# Fitting a nanobody to a helical patch of a DNA polymerase III delta domain

This site asks a binder to cover exposed nonpolar side chains on a set of helices while accommodating the charged and polar groups around them, which are costly to bury without a partner. The target is a DNA polymerase III delta subunit C-terminal domain-containing protein from Lachnospiraceae. All structures and changes in binding described here are computed predictions, not measurements.

Target sequence: MNRISSYKLEISDYLDIMVVWFRDVLLYKATRDVDVVVFKEELDSIREQARKSSYEGIQLIITSFDRAKERLKANVNFELVMELLFLTIQEN

Starting nanobody: QVQLVESGGGSVQAGGSLRLSCAASGSISGILGMGWYRQAPGKQRELVAAIYVFGVLKYADFVKGRFTISRDNAKNTVYLQMNSLKPEDTAVYYCKAININEGNGDPLDDYWGQGTQVTVSS

Computed backbone of the complex, before any changes:
């Protein structure tokens, strides 16, 4: 019980960090302004992702992180949640 | 297409306050950010403040806490509360919206209001 709860908290923290990264991608794509980006040391990667992905694709990825977090809180199968999330990221 | 209507400009004495409003209408679901720029005669248009998706804010250095940008999502309206106004704040203030282009785009289409005059006298 306690181990499962700790595991979920760690994954939720990683998902939160990844959401901020993709928010940076969307904001950089929209503004070209490094000052609105949180992960300034990741700018080269953020710029490359912003070039590769459409606005709609980035928004779908961000939405999918929120959905994944909700499903994990509702005790949906962990492997299924993560597989659907990573597929969405890969496809966009 | 996005239409922007500014209001709230006018004349005020130094130290006074004004509140600018910019209401957005039309194809607004794709707006990623809205903000205010200003242009004094003979100068380039410059950013004053912007509010982007995810609650991200940006202020120009010259604002120094005197101005506050905010958004009312129900009204699709962005406000600029301008306090401690100085004569150097005299300019035409323009509302700007950044909207998604269809397809994967280079520079986004920017939508601009017609501008509202702010005049600050000594």
């Amino acid at each position: 019980m306690n181990r499962i709860s700790s595991y979920k908290l760690e994954i939720s923290d990683y998902l939160d960090i990844m959401v901020v990264w993709f928010r940076d991608v969307l904001l950089y794509k929209a503004t070209r302004d490094v000052d609105v980006v949180v992960f300034k040391e990741e700018l080269d990667s953020i710029r490359e992702q912003a070039r590769k992905s459409s606005y709609e694709g980035i928004q779908l990825i961000i939405t999918s992180f929120d959905r994944a977090k909700e499903r994990l809180k509702a005790n949906v199968n962990f492997e299924l949640v993560m597989e659907l999330l990573f597929l969405t990221i890969q496809e966009n | 297409q996005v239409q922007l209507v500014e209001s709230g400009g006018g004349s005020v004495q130094a130290g006074g306050s004004l509140r600018l409003s910019c209401a957005a209408s039309g194809s607004i679901s794709g707006i990623l950010g809205m903000g205010w720029y200003r242009q004094a005669p003979g100068k380039q248009r410059e950013l004053v403040a912007a509010i982007y998706v995810f609650g991200v804010l940006k202020y120009a250095d010259f604002v120094k806490g005197r101005f506050t940008i905010s958004r009312d999502n129900a009204k699709n309206t962005v406000y600029l509360q301008m306090n401690s106004l100085k004569p150097e704040d005299t300019a035409v203030y323009y509302c700007k919206a950044i909207n998604i282009n269809e397809g994967n785009g280079d520079p986004l289409d920017d939508y601009w209001g017609q501008g509202t005059q702010v005049t600050v006298s000594s």

Numbering is sequential along each chain and follows no antibody scheme. At the start, the binder's CDR2 lays Tyr52, Phe54 and Val56 around target Leu27, and its Lys58 forms salt bridges with target Asp33 and Asp35. Binder Leu32 in CDR1, with Ile100 and Leu108 in CDR3, surrounds target Tyr55. Each design is compared with the template, the best design so far.

## 1. Y52F + F54Y

The predicted effect is strongly negative. In the template, binder Tyr52 rests on target Leu27, Thr31 and Val36, and binder Phe54 on target Arg23, Leu26 and Leu27. The substitutions take a hydroxyl from the first ring and add one to the second. No reliable binding arrangement emerges, so it is unclear which change does the damage.

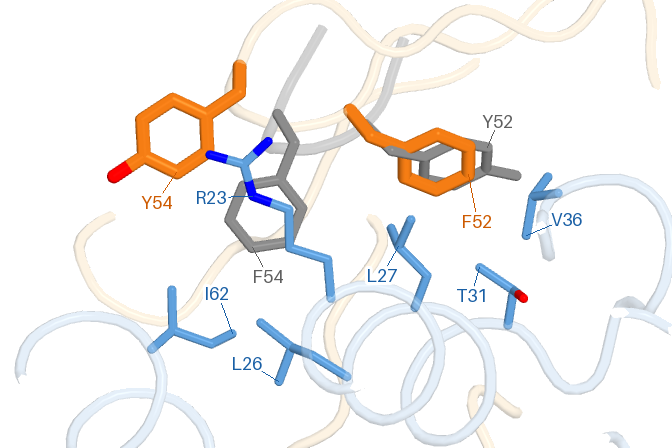
Y52F + F54Y on the template's pose near target Arg23, Leu26, Leu27, Thr31 and Val36, with old side chains gray, new ones orange and target residues blue. The close-ups each come from a single predicted structure, whose polar contacts are dashed; the discussion ignores those that don't recur across predictions.

## 2. L32W + L108Y

Predicted affinity falls sharply. Both binder leucines lie against target Tyr55, and Leu108 also meets target Ala30. With aromatic rings in their place, the model cannot position the nanobody confidently. Crowding around the target tyrosine is a plausible cause.

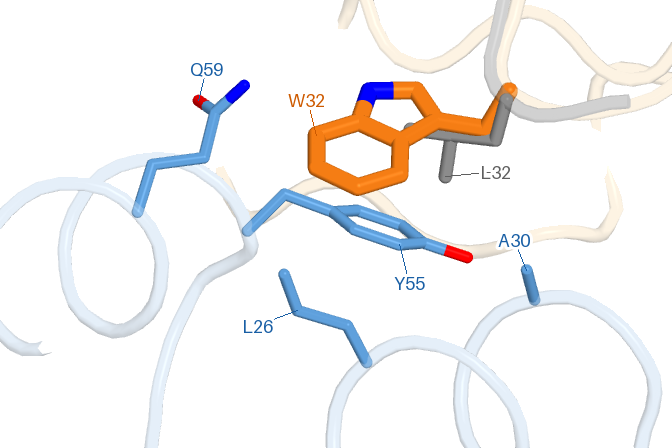
L32W beside target Leu26, Ala30, Tyr55 and Gln59.

## 3. Y52H + G105S

This pair brings a large predicted loss. Histidine offers a smaller, more polar ring where binder Tyr52 covers target Leu27, Thr31 and Val36. Binder Gly105 in CDR3 has no lasting contact, though serine could restrict the loop. The modelled complex is too uncertain to separate these effects.

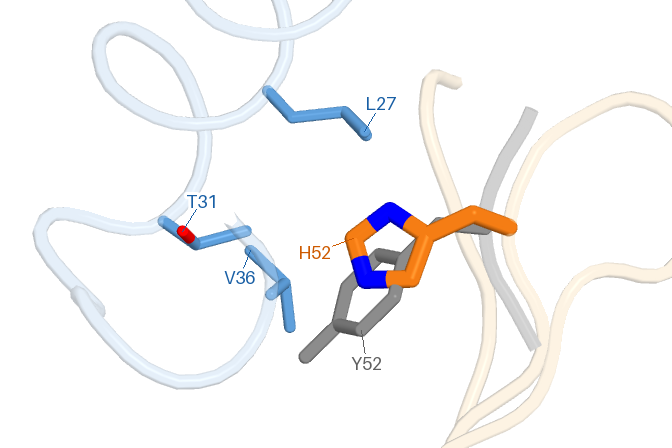
Y52H on the template's pose, with target Leu27, Thr31 and Val36.

## 4. V53L + K58R

These substitutions are expected to reduce affinity greatly. Binder Val53 in CDR2 only grazes target Leu26 and Leu27, while binder Lys58 pairs with target Asp33 and Asp35 and leans on Val36. Arginine keeps the charge and leucine stays nonpolar, yet no dependable pose results, suggesting that shape matters at one or both positions.

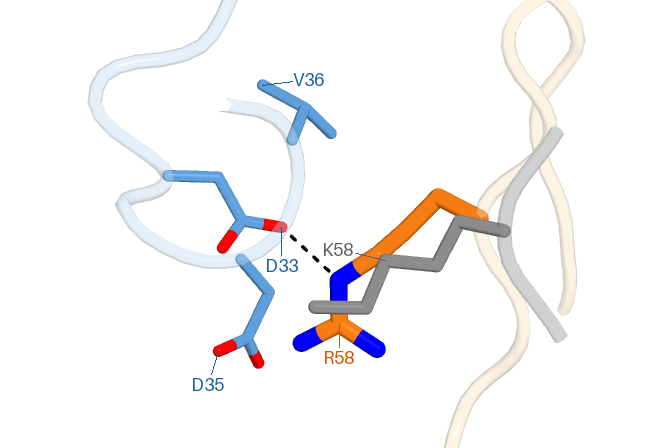
K58R beside target Asp33, Asp35 and Val36.

## 5. L32E + G105T

Predicted affinity decreases. Binder Glu32 keeps leucine's contact with target Tyr55 and adds a hydrogen bond to it, and binder Thr105 brushes target Lys29. However, binder Tyr52 loses its packing against target Leu27. The new bond may not repay that loss and the cost of bringing a carboxylate into nonpolar surroundings.

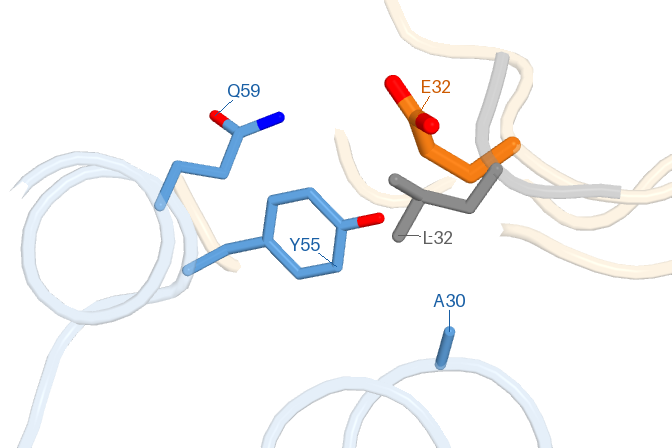
L32E with target Ala30, Tyr55 and Gln59.

## 6. F54W + D106Y

Predicted affinity rises, and this design becomes the template. Binder Trp54 retains phenylalanine's contacts with target Arg23, Leu26 and Leu27, and its larger ring system also reaches Ile62. Binder position 106 in CDR3 makes no stable contact as either aspartate or tyrosine. Wider nonpolar coverage by tryptophan is a reasonable explanation, although neither substitution is tested alone.

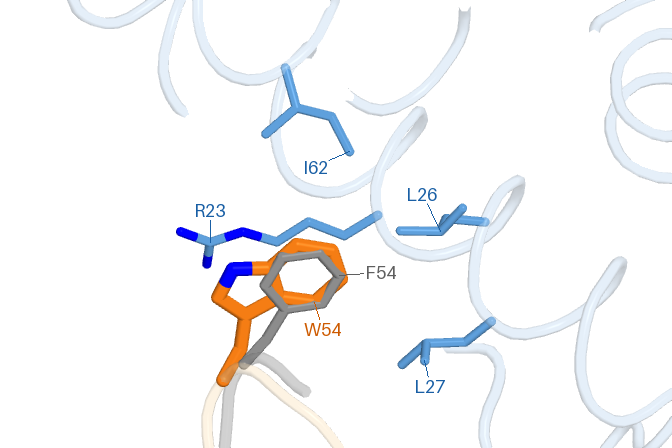
F54W among target Arg23, Leu26, Leu27 and Ile62.

## 7. G30N + P107A

The result is a predicted gain, and both substitutions join the template. In CDR1, binder Asn30 lightly touches target Gln59, where glycine had no steady partner. Binder Ala107 in CDR3 skims target Tyr55, as proline did.

The larger changes lie elsewhere. The backbone of binder Gly105 now hydrogen-bonds to the backbone of target Tyr55 and Glu56, and binder Lys58 packs against target Asp33. Removing proline's ring may let CDR3 settle against the helix, though Asn30 could also contribute.

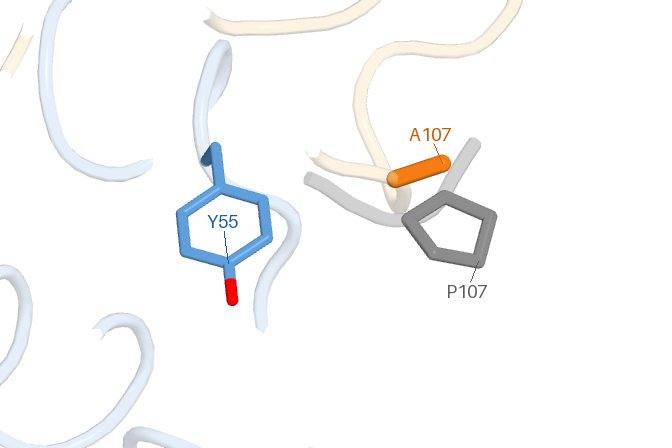
P107A next to target Tyr55.

## 8. Y52R + Y106N

A large predicted loss follows. In the current template, binder Tyr106 has come to rest on target Ser54, while binder Tyr52 still covers target Leu27, Thr31 and Val36. Replacing both rings leaves no trustworthy pose. A flexible, charged arginine seems a poor match for the largely nonpolar patch beneath position 52.

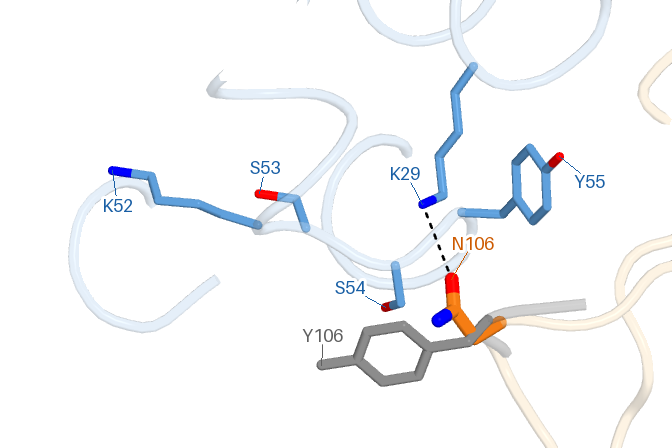
Y106N near target Lys29, Lys52, Ser53, Ser54 and Tyr55.

## 9. I98R + L108I

Predicted affinity decreases steeply. In CDR3, binder Arg98 hydrogen-bonds to the backbone of target Ala30, a residue that Ile98 scarcely reached. Binder Ile108 keeps target Tyr55 but gives up Ala30, and binder Tyr52 loses target Val36. As in design 5, an added hydrogen bond appears not to make up for lost packing.

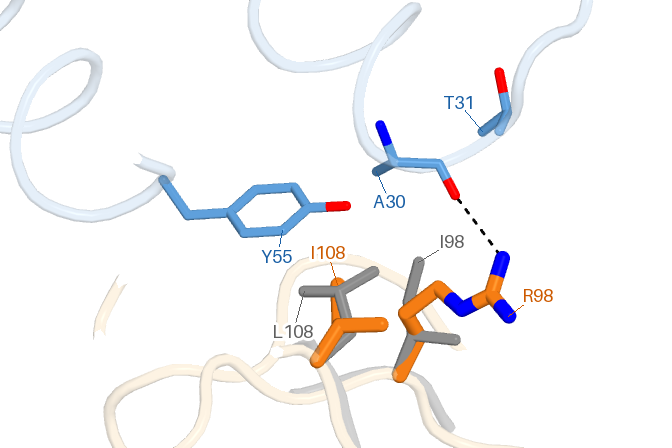
I98R + L108I with target Ala30, Thr31 and Tyr55.

## 10. Y52R + V56A

The predicted effect is negative and large. Binder Tyr52 and Val56 jointly cover target Leu27 and Val36. Arginine brings charge to this surface and alanine shortens the nonpolar cover, which probably weakens the CDR2 patch. The new contacts cannot be read because the nanobody's placement is uncertain.

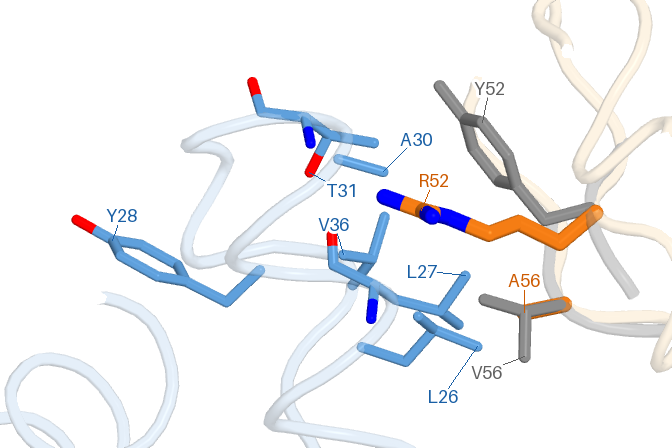
Y52R + V56A on the template's pose, near target Leu27, Thr31 and Val36.

## 11. W54D + A107L

This design is expected to reduce affinity substantially. Aspartate puts a small, charged group where binder Trp54 spans target Arg23, Leu26, Leu27 and Ile62, and binder Leu107 adds bulk near target Tyr55. No convincing complex is predicted. Any attraction to target Arg23 presumably falls short of replacing the ring's surface, though the leucine may also hurt.

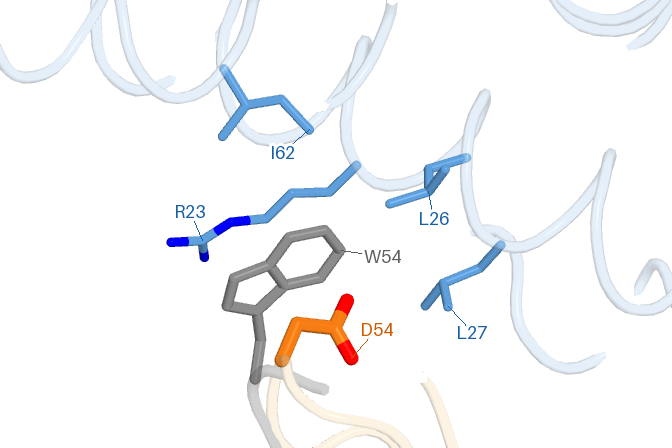
W54D on the template's pose, with target Arg23, Leu26, Leu27 and Ile62.

## 12. I100M + L108M

Predicted affinity falls. The methionines keep their predecessors' partners: target Tyr55 and Gln59 for binder position 100, and target Ala30 and Tyr55 for position 108. Binder Leu32, however, loses a contact it now makes with target Leu26 in the template. Flexible methionines may hold this cluster less firmly than branched side chains do.

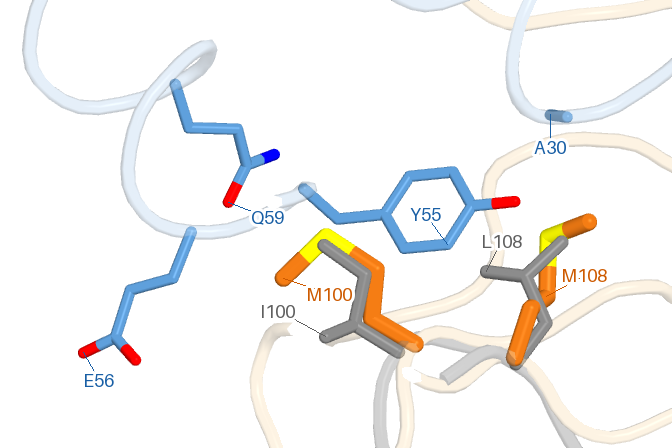
I100M + L108M around target Ala30, Tyr55, Glu56 and Gln59.

## 13. L32P + N101M

The predicted loss is large. In the template, binder Leu32 sits against target Leu26, and binder Asn101 in CDR3 hardly meets target Glu56. Proline removes leucine's reach and a backbone hydrogen-bond donor, so it could distort CDR1. There is no reliable pose in which to check this.

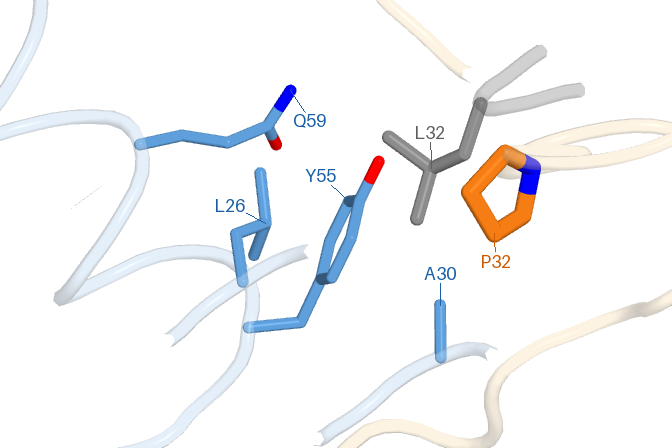
L32P beside target Leu26, Ala30, Tyr55 and Gln59.

## 14. V53T + Y106W

Predicted affinity falls far below the template's. Binder Thr53 grazes target Leu27, as valine did. Binder Trp106 lies on target Glu56 and Gln59, whereas tyrosine lay on Ser54, and binder Gly105 loses its backbone hydrogen bonds to target Tyr55 and Glu56. The larger ring seems to find new packing at the expense of the loop's alignment.

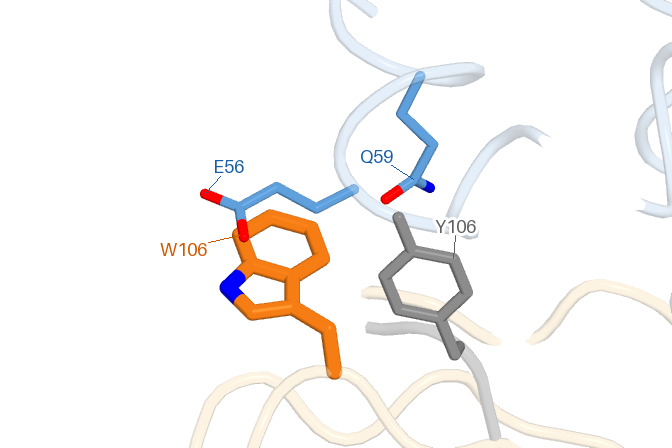
Y106W with target Glu56 and Gln59, the template laid onto the new pose.

## 15. I100V + Y106N

Predicted affinity increases, and both substitutions are carried forward. Binder Val100 keeps target Tyr55 but no longer packs against Gln59, which now forms a hydrogen bond with binder Asn30. The shorter side chain may make room for that bond. Binder Asn106 retains the contact with target Ser54 and adds a hydrogen bond to target Lys29.

Either substitution could supply the gain. Since Y106N is accommodated here, Y52R is the likelier cause of the loss in design 8.

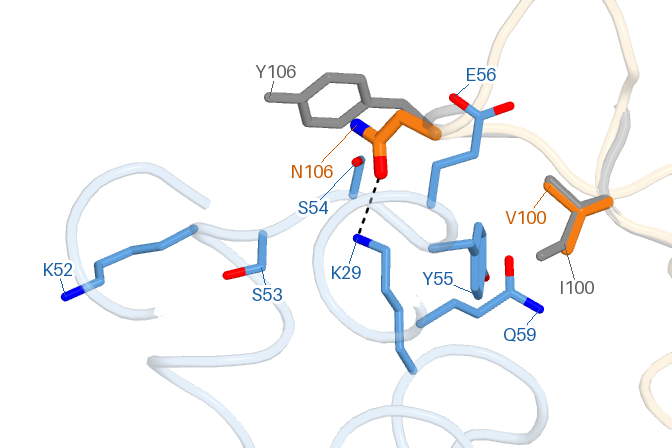
I100V + Y106N near target Lys29, Ser54, Tyr55 and Gln59.

## 16. V100W + G105F

The pair has a strongly negative predicted effect. Binder Trp100 extends from target Tyr55 to Glu56, but binder Phe105 keeps only the backbone bond to target Tyr55. Binder Asn30 loses its hydrogen bond to target Gln59, and binder Lys58 its packing against target Asp33. The added bulk, or the loss of glycine's backbone freedom, probably shifts CDR3.

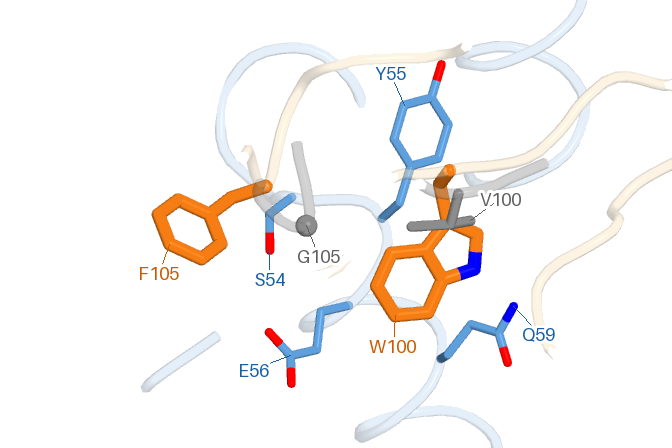
V100W + G105F with target Ser54, Tyr55, Glu56 and Gln59.

## 17. Y52M + L108N

Predicted affinity decreases sharply. Methionine removes the binder's flat ring from target Leu27, Thr31 and Val36, while asparagine places a polar amide where binder Leu108 meets target Ala30 and Tyr55. Disturbing both nonpolar patches at once may explain why the model finds no secure placement.

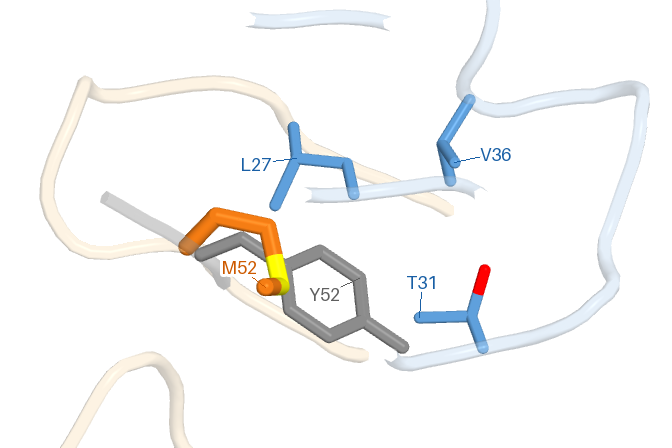
Y52M on the template's pose, beside target Leu27, Thr31 and Val36.

## 18. A107L + L108F

These changes are expected to reduce affinity by a wide margin. Binder Phe108 adds target Lys29 to leucine's partners, and binder Lys58 packs against target Val36 again, but binder Leu107 loses alanine's light touch on target Tyr55. Hydrogen bonds from binder Asn30 to target Gln59 and from binder Gly105 to target Glu56 disappear, as does the contact of binder Asn106 with target Ser54. The larger side chains appear to displace the neighbouring stretch of loop.

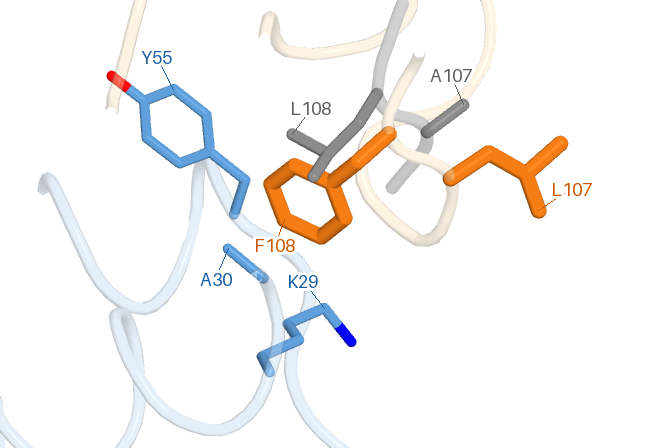
A107L + L108F near target Lys29, Ala30 and Tyr55.

## 19. N106S + L108D

The outcome is a large predicted loss. Binder Ser106 gives up target Lys29 and Ser54 and merely brushes Tyr55, while binder Asp108 holds neither of leucine's partners, target Ala30 and Tyr55. Also lost are the bonds from binder Asn30 to target Gln59 and binder Gly105 to target Tyr55, and the packing of binder Lys58 against target Asp33. Aspartate likely prefers water to this surface, and serine may be too short to replace asparagine.

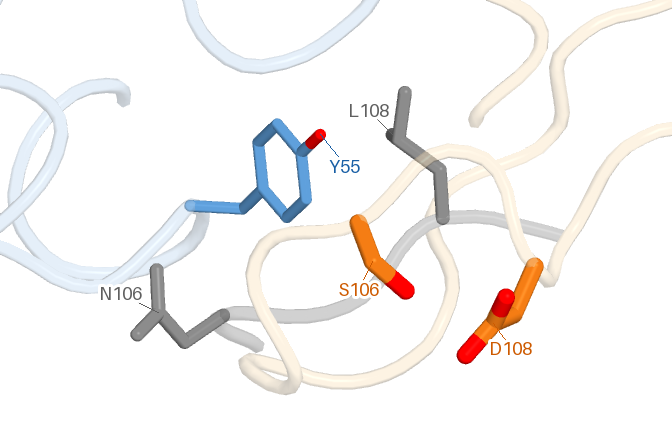
N106S + L108D with target Tyr55, the template laid onto the new pose.

## What the predictions favor

Design 15 is the best overall, with a confidently modelled interface and a large predicted gain over the start. It carries G30N + F54W + I100V + D106N + P107A.

Final nanobody: QVQLVESGGGSVQAGGSLRLSCAASGSISNILGMGWYRQAPGKQRELVAAIYVWGVLKYADFVKGRFTISRDNAKNTVYLQMNSLKPEDTAVYYCKAINVNEGNGNALDDYWGQGTQVTVSS

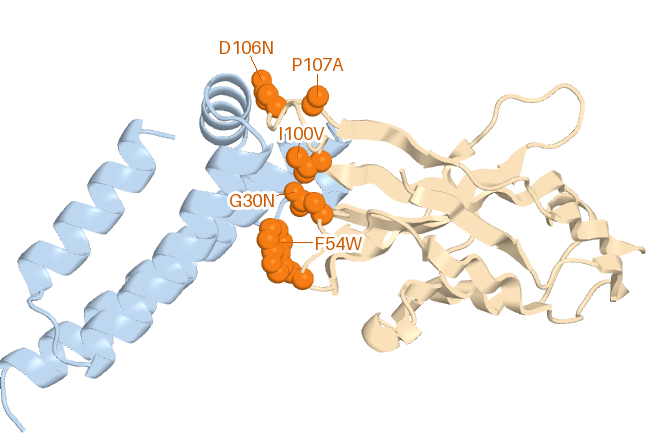
The final complex, with the target pale blue, the binder pale orange and side chains that differ from the start as orange spheres.

Because substitutions come in pairs, preferences at single positions are inferences. In the binder's CDR2, the predictions favor broad nonpolar cover around target Leu27: tyrosine at 52, valine at 56, and tryptophan at 54 reaching target Ile62. Beside them, binder Lys58 supplies a positive charge for target Asp33 and Asp35.

Around target Tyr55, they favor branched aliphatic side chains: binder Leu32, Val100 and Leu108. Small binder residues, Gly105 and Ala107, accompany backbone hydrogen bonding between CDR3 and target Tyr55 and Glu56. Neutral amides at binder positions 30 and 106 provide hydrogen bonds to target Gln59 and Lys29, respectively.

The predictions argue against replacing binder Tyr52 or Leu108, putting charge on the nonpolar patches, and crowding CDR3 with bulky side chains. A new contact is favored when the core packing and the loop's backbone hydrogen bonds survive alongside it.